The starting design is a 113-residue nanobody (VHH) that sits against a largely helical patch of the DNA-entry nuclease from Heyndrickxia oleronia.

Target sequence: MEEQVVYDKLGRMKYNPEFHENHNKPYTTKEIAYICKNFKVMPIKTLALSVGRTENAVRYLVDRLKRDDLFDFYLKHEL

Starting design: DVQLQASGGGSVQAGGSLRLSCVASQNLSPDVPMGWYRQVPGSQRERVALISDDLIDYAGSVEGRFTISRDNAKNSIYLQMNNLKPEDSAVYYCRAVLDGSYWGQGTQVTVSS

The predicted pose of the binder on its target:
């Protein structure tokens, strides 16, 4: 039986443990910096999969970082 | 909730030095962003320095003169302020970012010509 990938109404992959191994785990500093550096240049679907998280989680993280005036902090620094 | 106690402010002449300290009421993981902001009356609070793990960023106006550091054993961050200028006069606040922002009460820095 093939594993079924489920999408929401916006075409975003719903939580699937095969693709989202880091779901609900705390973010590391290096992971946050990686997400910020790639957010503007990588499709959100690709970025989310590369970090093992849902699109919604990545979008929520980025929105929160911008609200807290931290997005450019992580974006500017090479790791 | 986390409480932050800032101290070390005072009055100095231009060219002088001060060291600010901020003590958190709890152990904070080294990756918790912490930093220093400053505000003069009538202006928005501006970011001076931030630290998270080994990431450090400074405002351009203070780079080369100010140094942020962290002592995890003491739950503290510091701001070493050298070559102070009258433009550095402000209330300095420390900040920690967890589930939201937590702010200290501020410490006044006054630099006279």
């Amino acid at each position: 039986m093939e594993e079924q990938v489920v999408y929401d109404k916006l075409g975003r992959m719903k939580y699937n443990p095969e693709f989202h191994e880091n779901h609900n785990k705390p973010y590391t500093t290096k992971e946050i910096a990686y997400i910020c550096k790639n957010f503007k240049v990588m499709p959100i679907k690709t970025l989310a999969l590369s970090v093992g998280r849902t699109e919604n989680a990545v979008r929520y993280l980025v929105d929160r970082l911008k609200r807290d005036d931290l997005f450019d902090f992580y974006l500017k620094h090479e790791l | 909730d986390v409480q932050l106690q800032a101290s070390g402010g005072g009055s100095v002449q231009a060219g002088g030095s001060l060291r600010l300290s901020c003590v958190a009421s709890q152990n904070l993981s080294p990756d918790v962003p912490m930093g220093w902001y400053r505000q003069v009356p009538g202006s928005q609070r501006e970011r001076v320095a931030l630290i998270s793990d080994d990431l450090i960023d400074y405002a351009g106006s203070v780079e080369g003169r100010f140094t942020i550091s962290r002592d995890n054993a003491k739950n503290s961050i510091y701001l070493q302020m050298n070559n102070l200028k009258p433009e550095d006069s402000a209330v300095y606040y420390c900040r920690a970012v967890l589930d939201g922002s937590y702010w200290g009460q501020g410490t006044q820095v006054t630099v006279s010509s």

Residues are numbered sequentially along each chain, not by an antibody scheme. Every structure and every effect on binding described here comes from computation rather than experiment.

The binder's CDR2 loop supplies much of the interface. Its Leu50, Ser52, Leu55 and Asp57 gather around target Phe73, and Leu55 also reaches target Thr29, Tyr74 and His77. Binder Asp53 hydrogen-bonds to Thr29, the backbone of binder Ile56 bonds to His77, and Asp57 forms a salt bridge with target Lys76. Pro33 in CDR1 and Val97 in CDR3 rest on target Leu70, while binder Arg95 bonds to the backbone of target Asp68. Framework Arg47 pairs with target Asp69 but also lies near the like charge of Lys76.

## Trial 1

L50A/D57Y sends computed binding sharply down from the starting design. Both binder residues originally lie against target Phe73, and Asp57 also pairs with target Lys76. The variant cannot be placed reliably, so the explanation is an inference: alanine covers less of the aromatic ring, and tyrosine cannot supply the salt bridge.

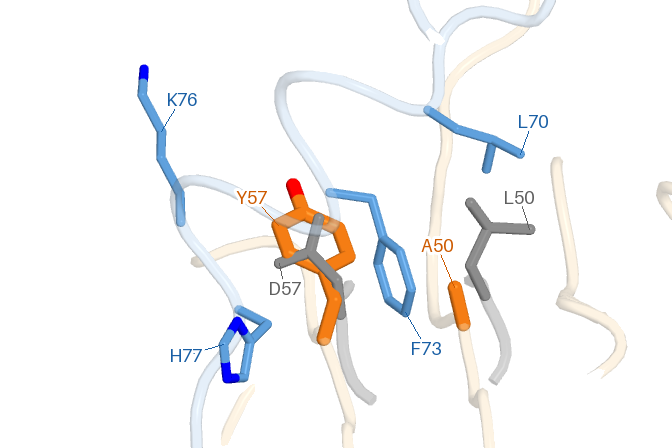
L50A and D57Y beside target Leu70, Phe73, Lys76 and His77, with old side chains in gray, new ones in orange and target residues in blue. Only one of the repeated predictions is pictured each time, with dashes for its possible hydrogen bonds; the text counts only contacts that most of the models share.

## Trial 2

S52E/D53H leaves predicted affinity about the same, and the starting design is retained. Binder Glu52 keeps the serine's contact with target Phe73 and adds hydrogen bonds and packing with target Thr29 and Tyr74. Binder His53 still bonds to Thr29 but loses the aspartate's packing there. Gains and losses may cancel, since burying a carboxylate also costs its contacts with water.

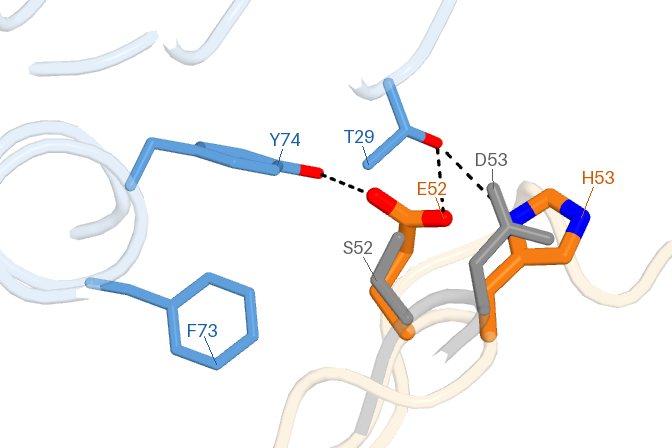
S52E and D53H with target Thr29, Phe73 and Tyr74.

## Trial 3

I51F/S52D underperforms the starting design in silico. Beforehand, binder Ile51 only grazes target Phe73, while Ser52 sits against it. The new binding position is uncertain. A short charged side chain may suit the ring poorly, or the larger phenylalanine may disturb CDR2.

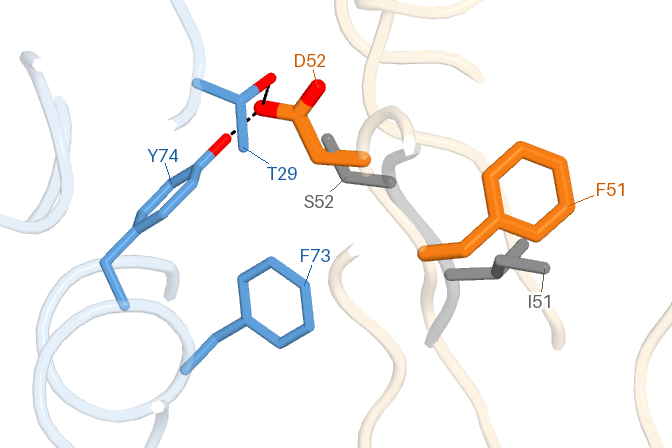
I51F and S52D near target Thr29, Phe73 and Tyr74.

## Trial 4

With L50V/I56A, the nanobody is less likely to bind than the starting design, by the model, and no dependable complex emerges. Valine may be too short to reproduce the contact of binder Leu50 with target Phe73. Binder Ile56 bonds to target His77 through its backbone, which alanine retains, so any cost there is probably indirect.

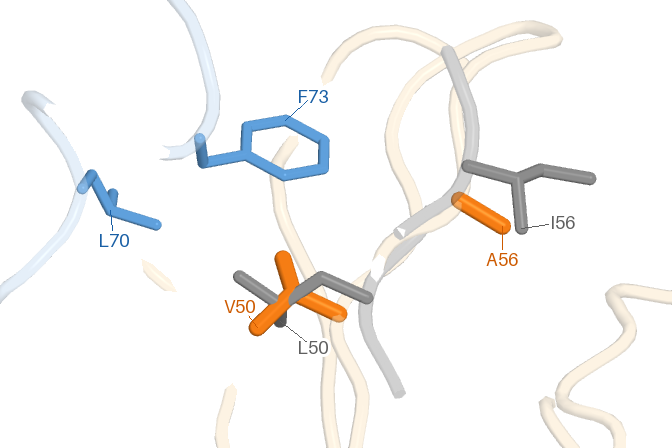
L50V and I56A with target Leu70 and Phe73.

## Trial 5

D53E/L98S raises computed binding, and both mutations are carried forward in the best design so far. Binder Glu53 rests on target Thr29 without the aspartate's hydrogen bond, while Asp31 in CDR1 now bonds to the side chain and backbone of Thr29 and lies against target Thr28. In CDR3, Leu98 has no lasting target contact, whereas the Ser98 backbone bonds to target Arg64. The loops may settle more favorably, but neither mutation can be credited alone.

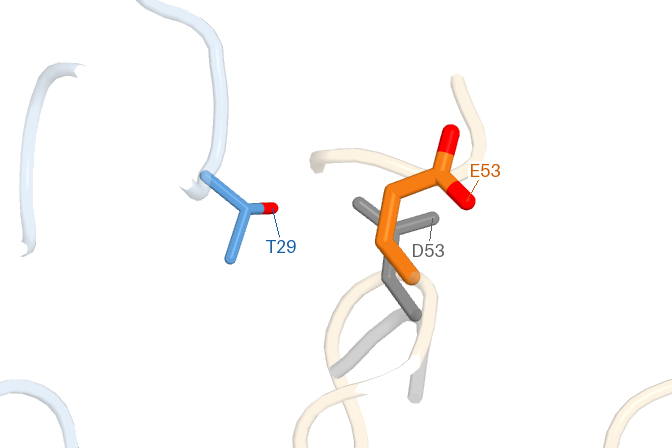
D53E next to target Thr29.

## Trial 6

Predicted affinity is much lower for L55I/S98Y than for the trial 5 design. Binder Ile55 meets target Thr29, Phe73, Tyr74 and His77, just as leucine does, while binder Tyr98 only skims target Arg64 and loses the backbone hydrogen bond. That loss may contribute, as may a poorer fit of the β-branched isoleucine among the same neighbors.

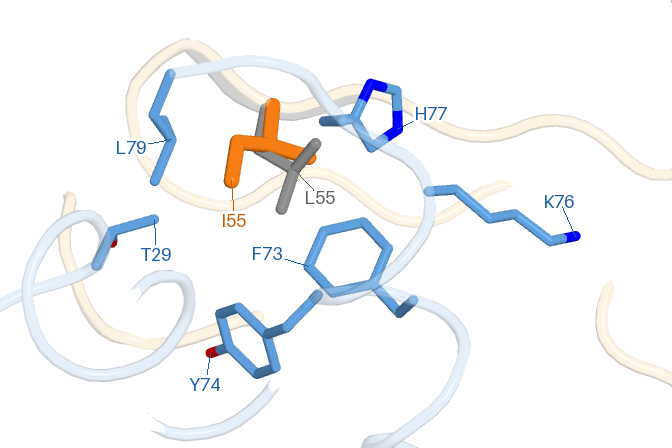
L55I among target Thr29, Phe73, Tyr74, Lys76, His77 and Leu79.

## Trial 7

L50W/D99G is expected to hurt binding badly. In the best design so far, binder Leu50 lies against target Phe73 and binder Asp99 hardly reaches target Arg64. The variant's contacts are unresolved, but tryptophan may be too bulky for the leucine's space, and glycine may loosen CDR3.

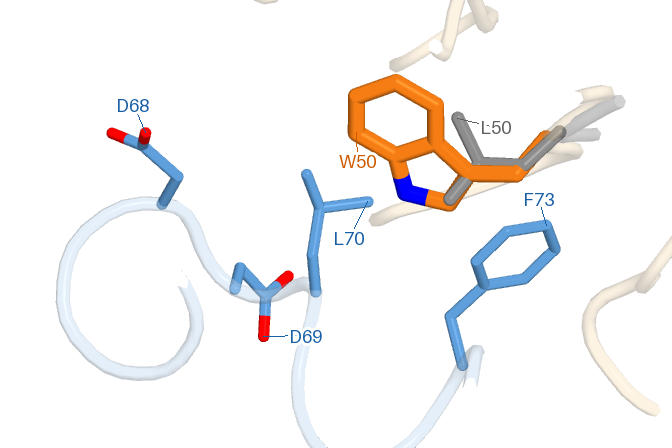
L50W with target Asp68, Asp69, Leu70 and Phe73.

## Trial 8

P33Y/L55M greatly underperforms the best design so far in silico. At this stage binder Pro33 only brushes target Leu70, Phe73 and Tyr74, while binder Leu55 nestles among Thr29, Phe73, Tyr74 and His77. No trustworthy placement is found for the variant. Replacing proline could reshape CDR1, and flexible methionine could fill the leucine's site less snugly.

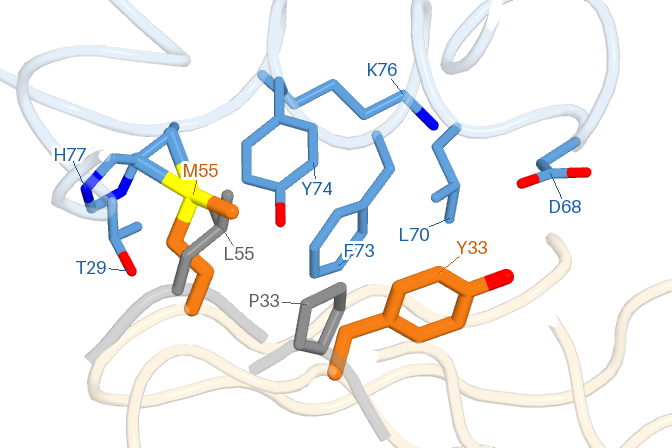
P33Y and L55M with target Thr29, Asp68, Leu70, Phe73, Tyr74, Lys76 and His77.

## Trial 9

Computed binding falls steeply with I51Y/D57E, and the binder's position becomes unclear. Binder Ile51 has only marginal contact with target Phe73, but Asp57 lies against both that ring and its salt-bridge partner, target Lys76. Glutamate keeps the charge, so its extra length or the bulk of Tyr51 is the likelier problem.

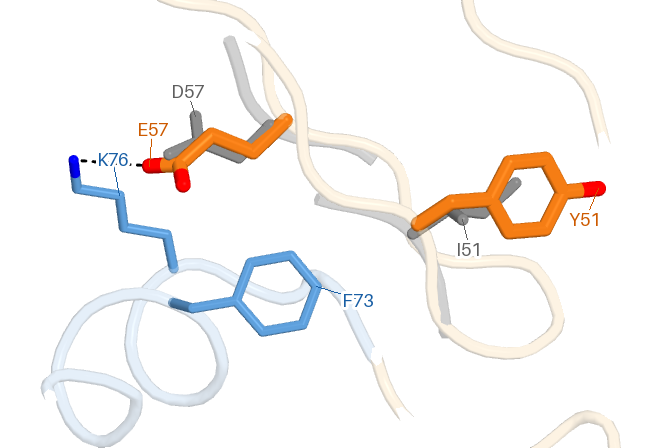
I51Y and D57E beside target Phe73 and Lys76.

## Trial 10

By the model, L55F/S98R is far less likely to bind than the best design so far. The mutations replace binder Leu55, seated among the target's aromatic residues, and Ser98, whose backbone bonds to target Arg64. Without a reliable structure, crowding by phenylalanine and repulsion between the two arginines remain possibilities only.

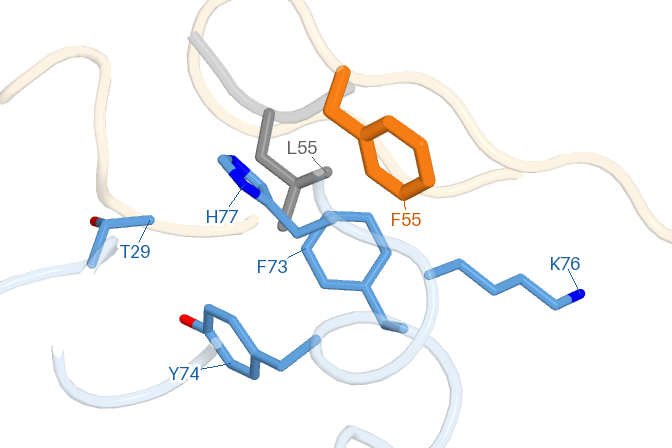
L55F among target Thr29, Phe73, Tyr74, Lys76 and His77.

## Trial 11

P33Y/D99Y has much lower predicted affinity and no well-defined binding mode. Binder Pro33 and Asp99 touch the target only lightly, so their contacts do not explain the drop. Tyr33 also appears in trial 8, which suggests, without isolating it, that a large ring is unwelcome at this position.

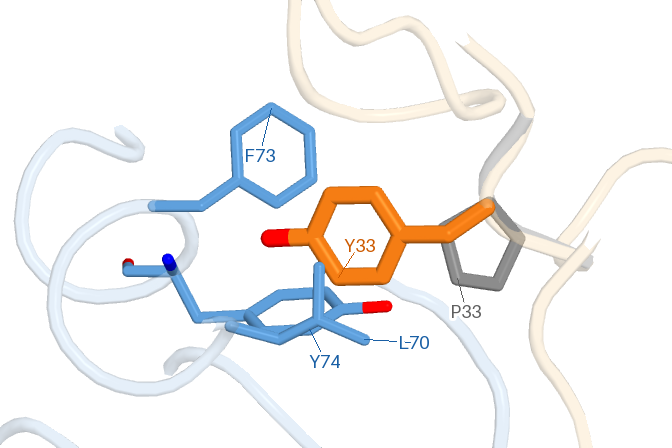
P33Y, overlaid on the earlier design's pose, with target Leu70, Phe73 and Tyr74.

## Trial 12

I51T/R95Y drives computed binding far down, leaving the trial 5 design as the best design so far. There, binder Arg95 holds target Asp68 through a salt bridge and a bond to its backbone. The variant's arrangement is uncertain, but tyrosine cannot replace the charge pairing. Binder Ile51 scarcely meets the target, so threonine could matter instead through the shape of CDR2.

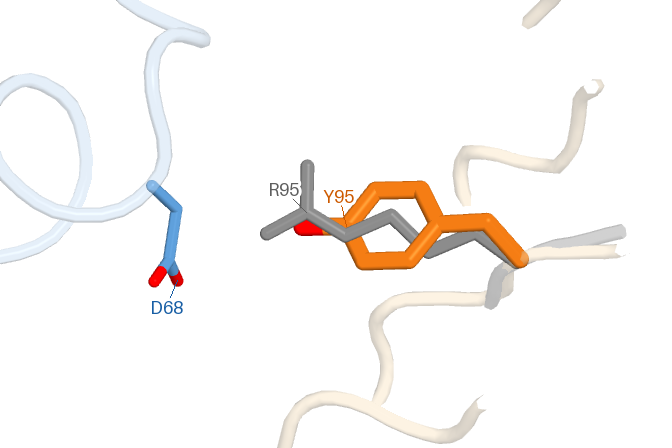
R95Y next to target Asp68.

## Trial 13

P30V/D31H outperforms the trial 5 design in silico and becomes the best design so far, with both mutations kept. Binder Val30 lightly touches target Thr29, where proline has no steady contact. Binder His31 preserves the aspartate's packing against target Thr28 and its bonds to the Thr29 side chain and backbone. The contacts change too little to explain the gain, which may reflect a more relaxed CDR1 or the removal of a negative charge.

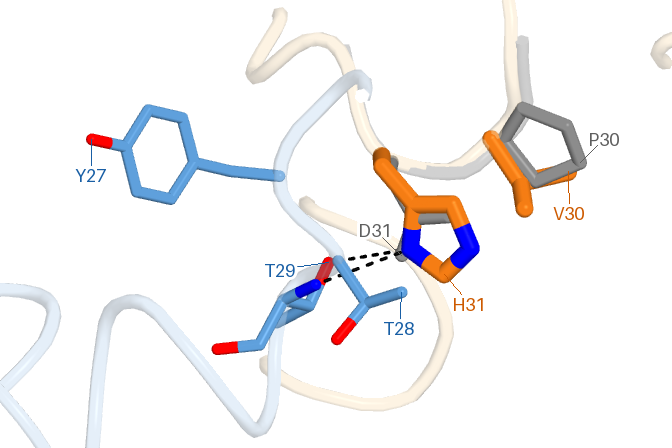
P30V and D31H with target Tyr27, Thr28 and Thr29.

## Trial 14

Relative to the trial 13 design, S52I/D99K is expected to hurt binding severely. Binder Ser52 by now hydrogen-bonds to target Thr29; isoleucine cannot, although it contacts target Phe73 and Tyr74. Binder Lys99, like the aspartate, only grazes target Arg64. Elsewhere, binder His31 loses its hold on target Thr28 and the Thr29 backbone, and binder Leu55 leaves Thr29. New contacts with target Leu70, His77 and Leu79 apparently fail to offset this loosening.

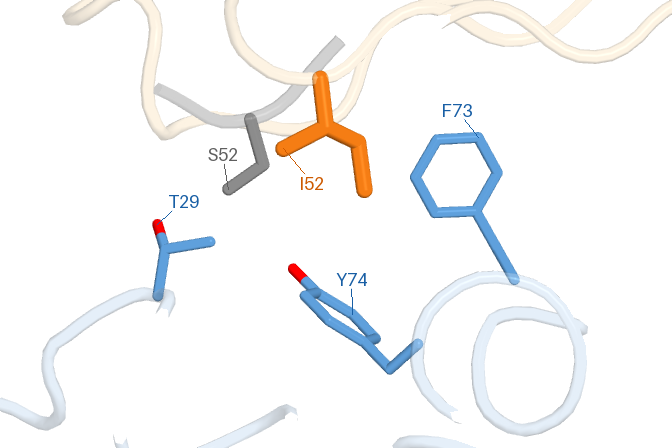
S52I with target Thr29, Phe73 and Tyr74.

## Trial 15

Predicted affinity drops a long way with L50A/L55N. Binder Ala50 still meets target Phe73, but Asn55 keeps only target His77, giving up the leucine's contacts with Thr29, Phe73 and Tyr74. Binder Asp57 also loses its packing against target Lys76. A polar amide seems a poor match for this aromatic surface, though the smaller Ala50 may share the cost.

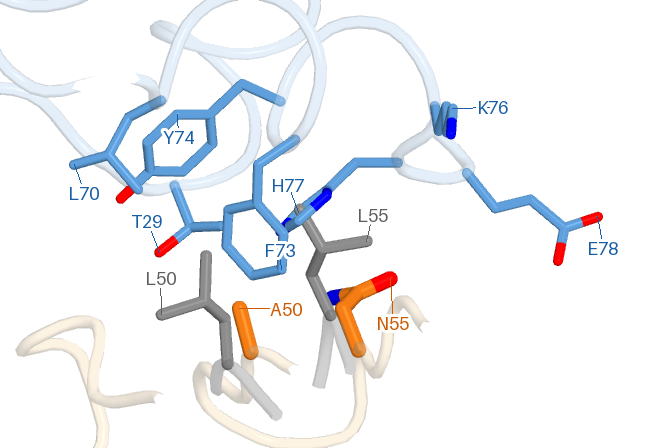
L50A and L55N with target Thr29, Leu70, Phe73, Tyr74, Lys76, His77 and Glu78.

## Trial 16

D54F/G100V makes the nanobody less likely to bind, by the model. Binder Asp54 only skims target His77, whereas Phe54 lies against target Thr29 and Lys30. Binder Val100 loses the glycine's faint contact with target Arg64, and binder Pro33, which rests on target Leu70 in the best design so far, no longer does so. The added packing may come at the expense of fit elsewhere.

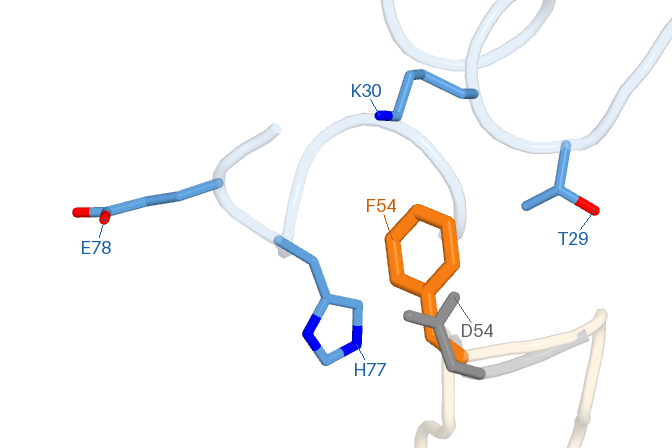
D54F near target Thr29, Lys30, His77 and Glu78.

## Trial 17

V30I/R95L underperforms the best design so far by a wide margin in silico. Binder Ile30 touches target Thr29 as lightly as valine does, but Leu95 loses the arginine's salt bridge and hydrogen bond to target Asp68. Binder Glu53 also slips off Thr29. Binder Ser101 gains a bond to Asp68 and Leu50 reaches target Leu70, evidently without compensating. Loss of the arginine is the likelier cause, in line with trial 12.

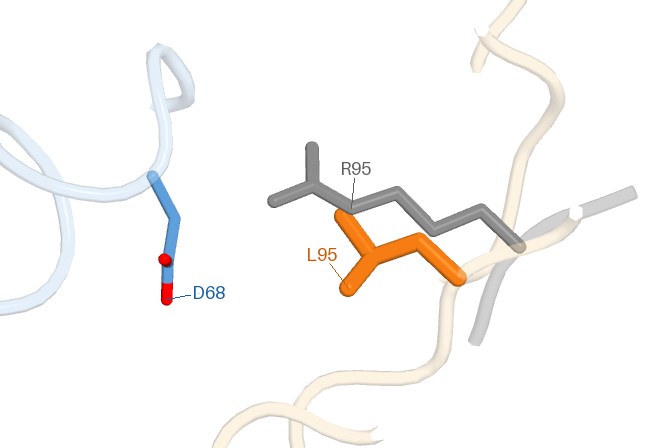
R95L next to target Asp68.

## Trial 18

P33I/L50A brings a large fall in computed binding, and the model cannot settle on a placement. Before the mutations, binder Pro33 covers target Leu70 and binder Leu50 covers target Phe73. Both replacements are nonpolar, which suggests that side-chain shape or loop geometry matters here in addition to hydrophobicity.

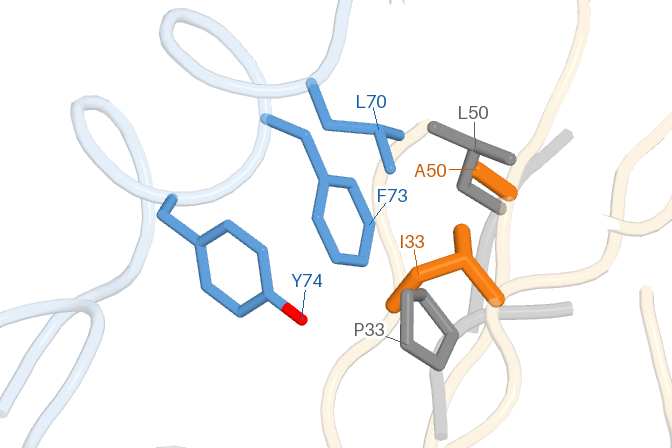
P33I and L50A with target Leu70, Phe73 and Tyr74.

## The final design

The best design overall comes from trial 13 and carries P30V/D31H/D53E/L98S. Its predicted affinity is far higher than that of the starting design, and its interface is modelled with moderate confidence.

Final design: DVQLQASGGGSVQAGGSLRLSCVASQNLSVHVPMGWYRQVPGSQRERVALISEDLIDYAGSVEGRFTISRDNAKNSIYLQMNNLKPEDSAVYYCRAVSDGSYWGQGTQVTVSS

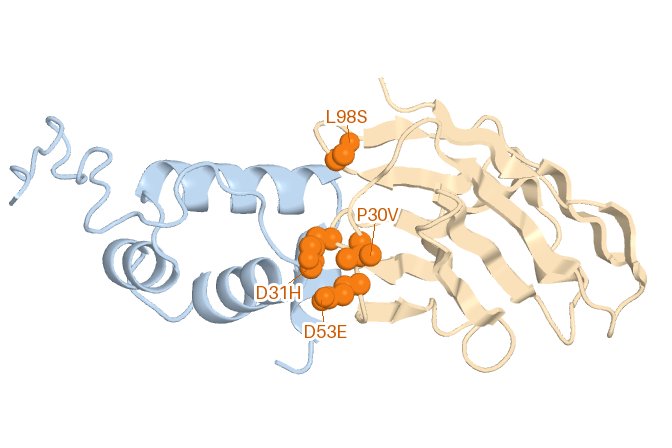
The whole final complex, with the target in pale blue, the binder in pale orange and side chains that differ from the start as orange spheres.

## What this target wants from a binder

Because every trial pairs two mutations, preferences at single positions are inferred. The predictions favor a closely fitted nonpolar center: binder Leu50 on target Phe73, binder Leu55 among target Thr29, Phe73, Tyr74 and His77, and binder Pro33 and Val97 on target Leu70. Complementary charges surround it, with binder Arg95, Arg47 and Asp57 facing target Asp68, Asp69 and Lys76, respectively. Arg47 and Val97 are never varied, so their roles rest on modelled contacts alone.

The predicted gains come from the edges. Near target Thr28 and Thr29, the favored binder has Val30, a hydrogen-bonding His31, and polar side chains at positions 52 and 53, here serine and glutamate. Near target Arg64, it has a small Ser98 that bonds through its backbone.

The predictions argue against resizing or reshaping binder Leu50 and Leu55, replacing Pro33, Ile51 or Asp57, removing the positive charge at position 95, or placing a bulky residue at position 98. They also disfavor gaining new contacts at the cost of the existing hold on target Thr29, Asp68 or Leu70.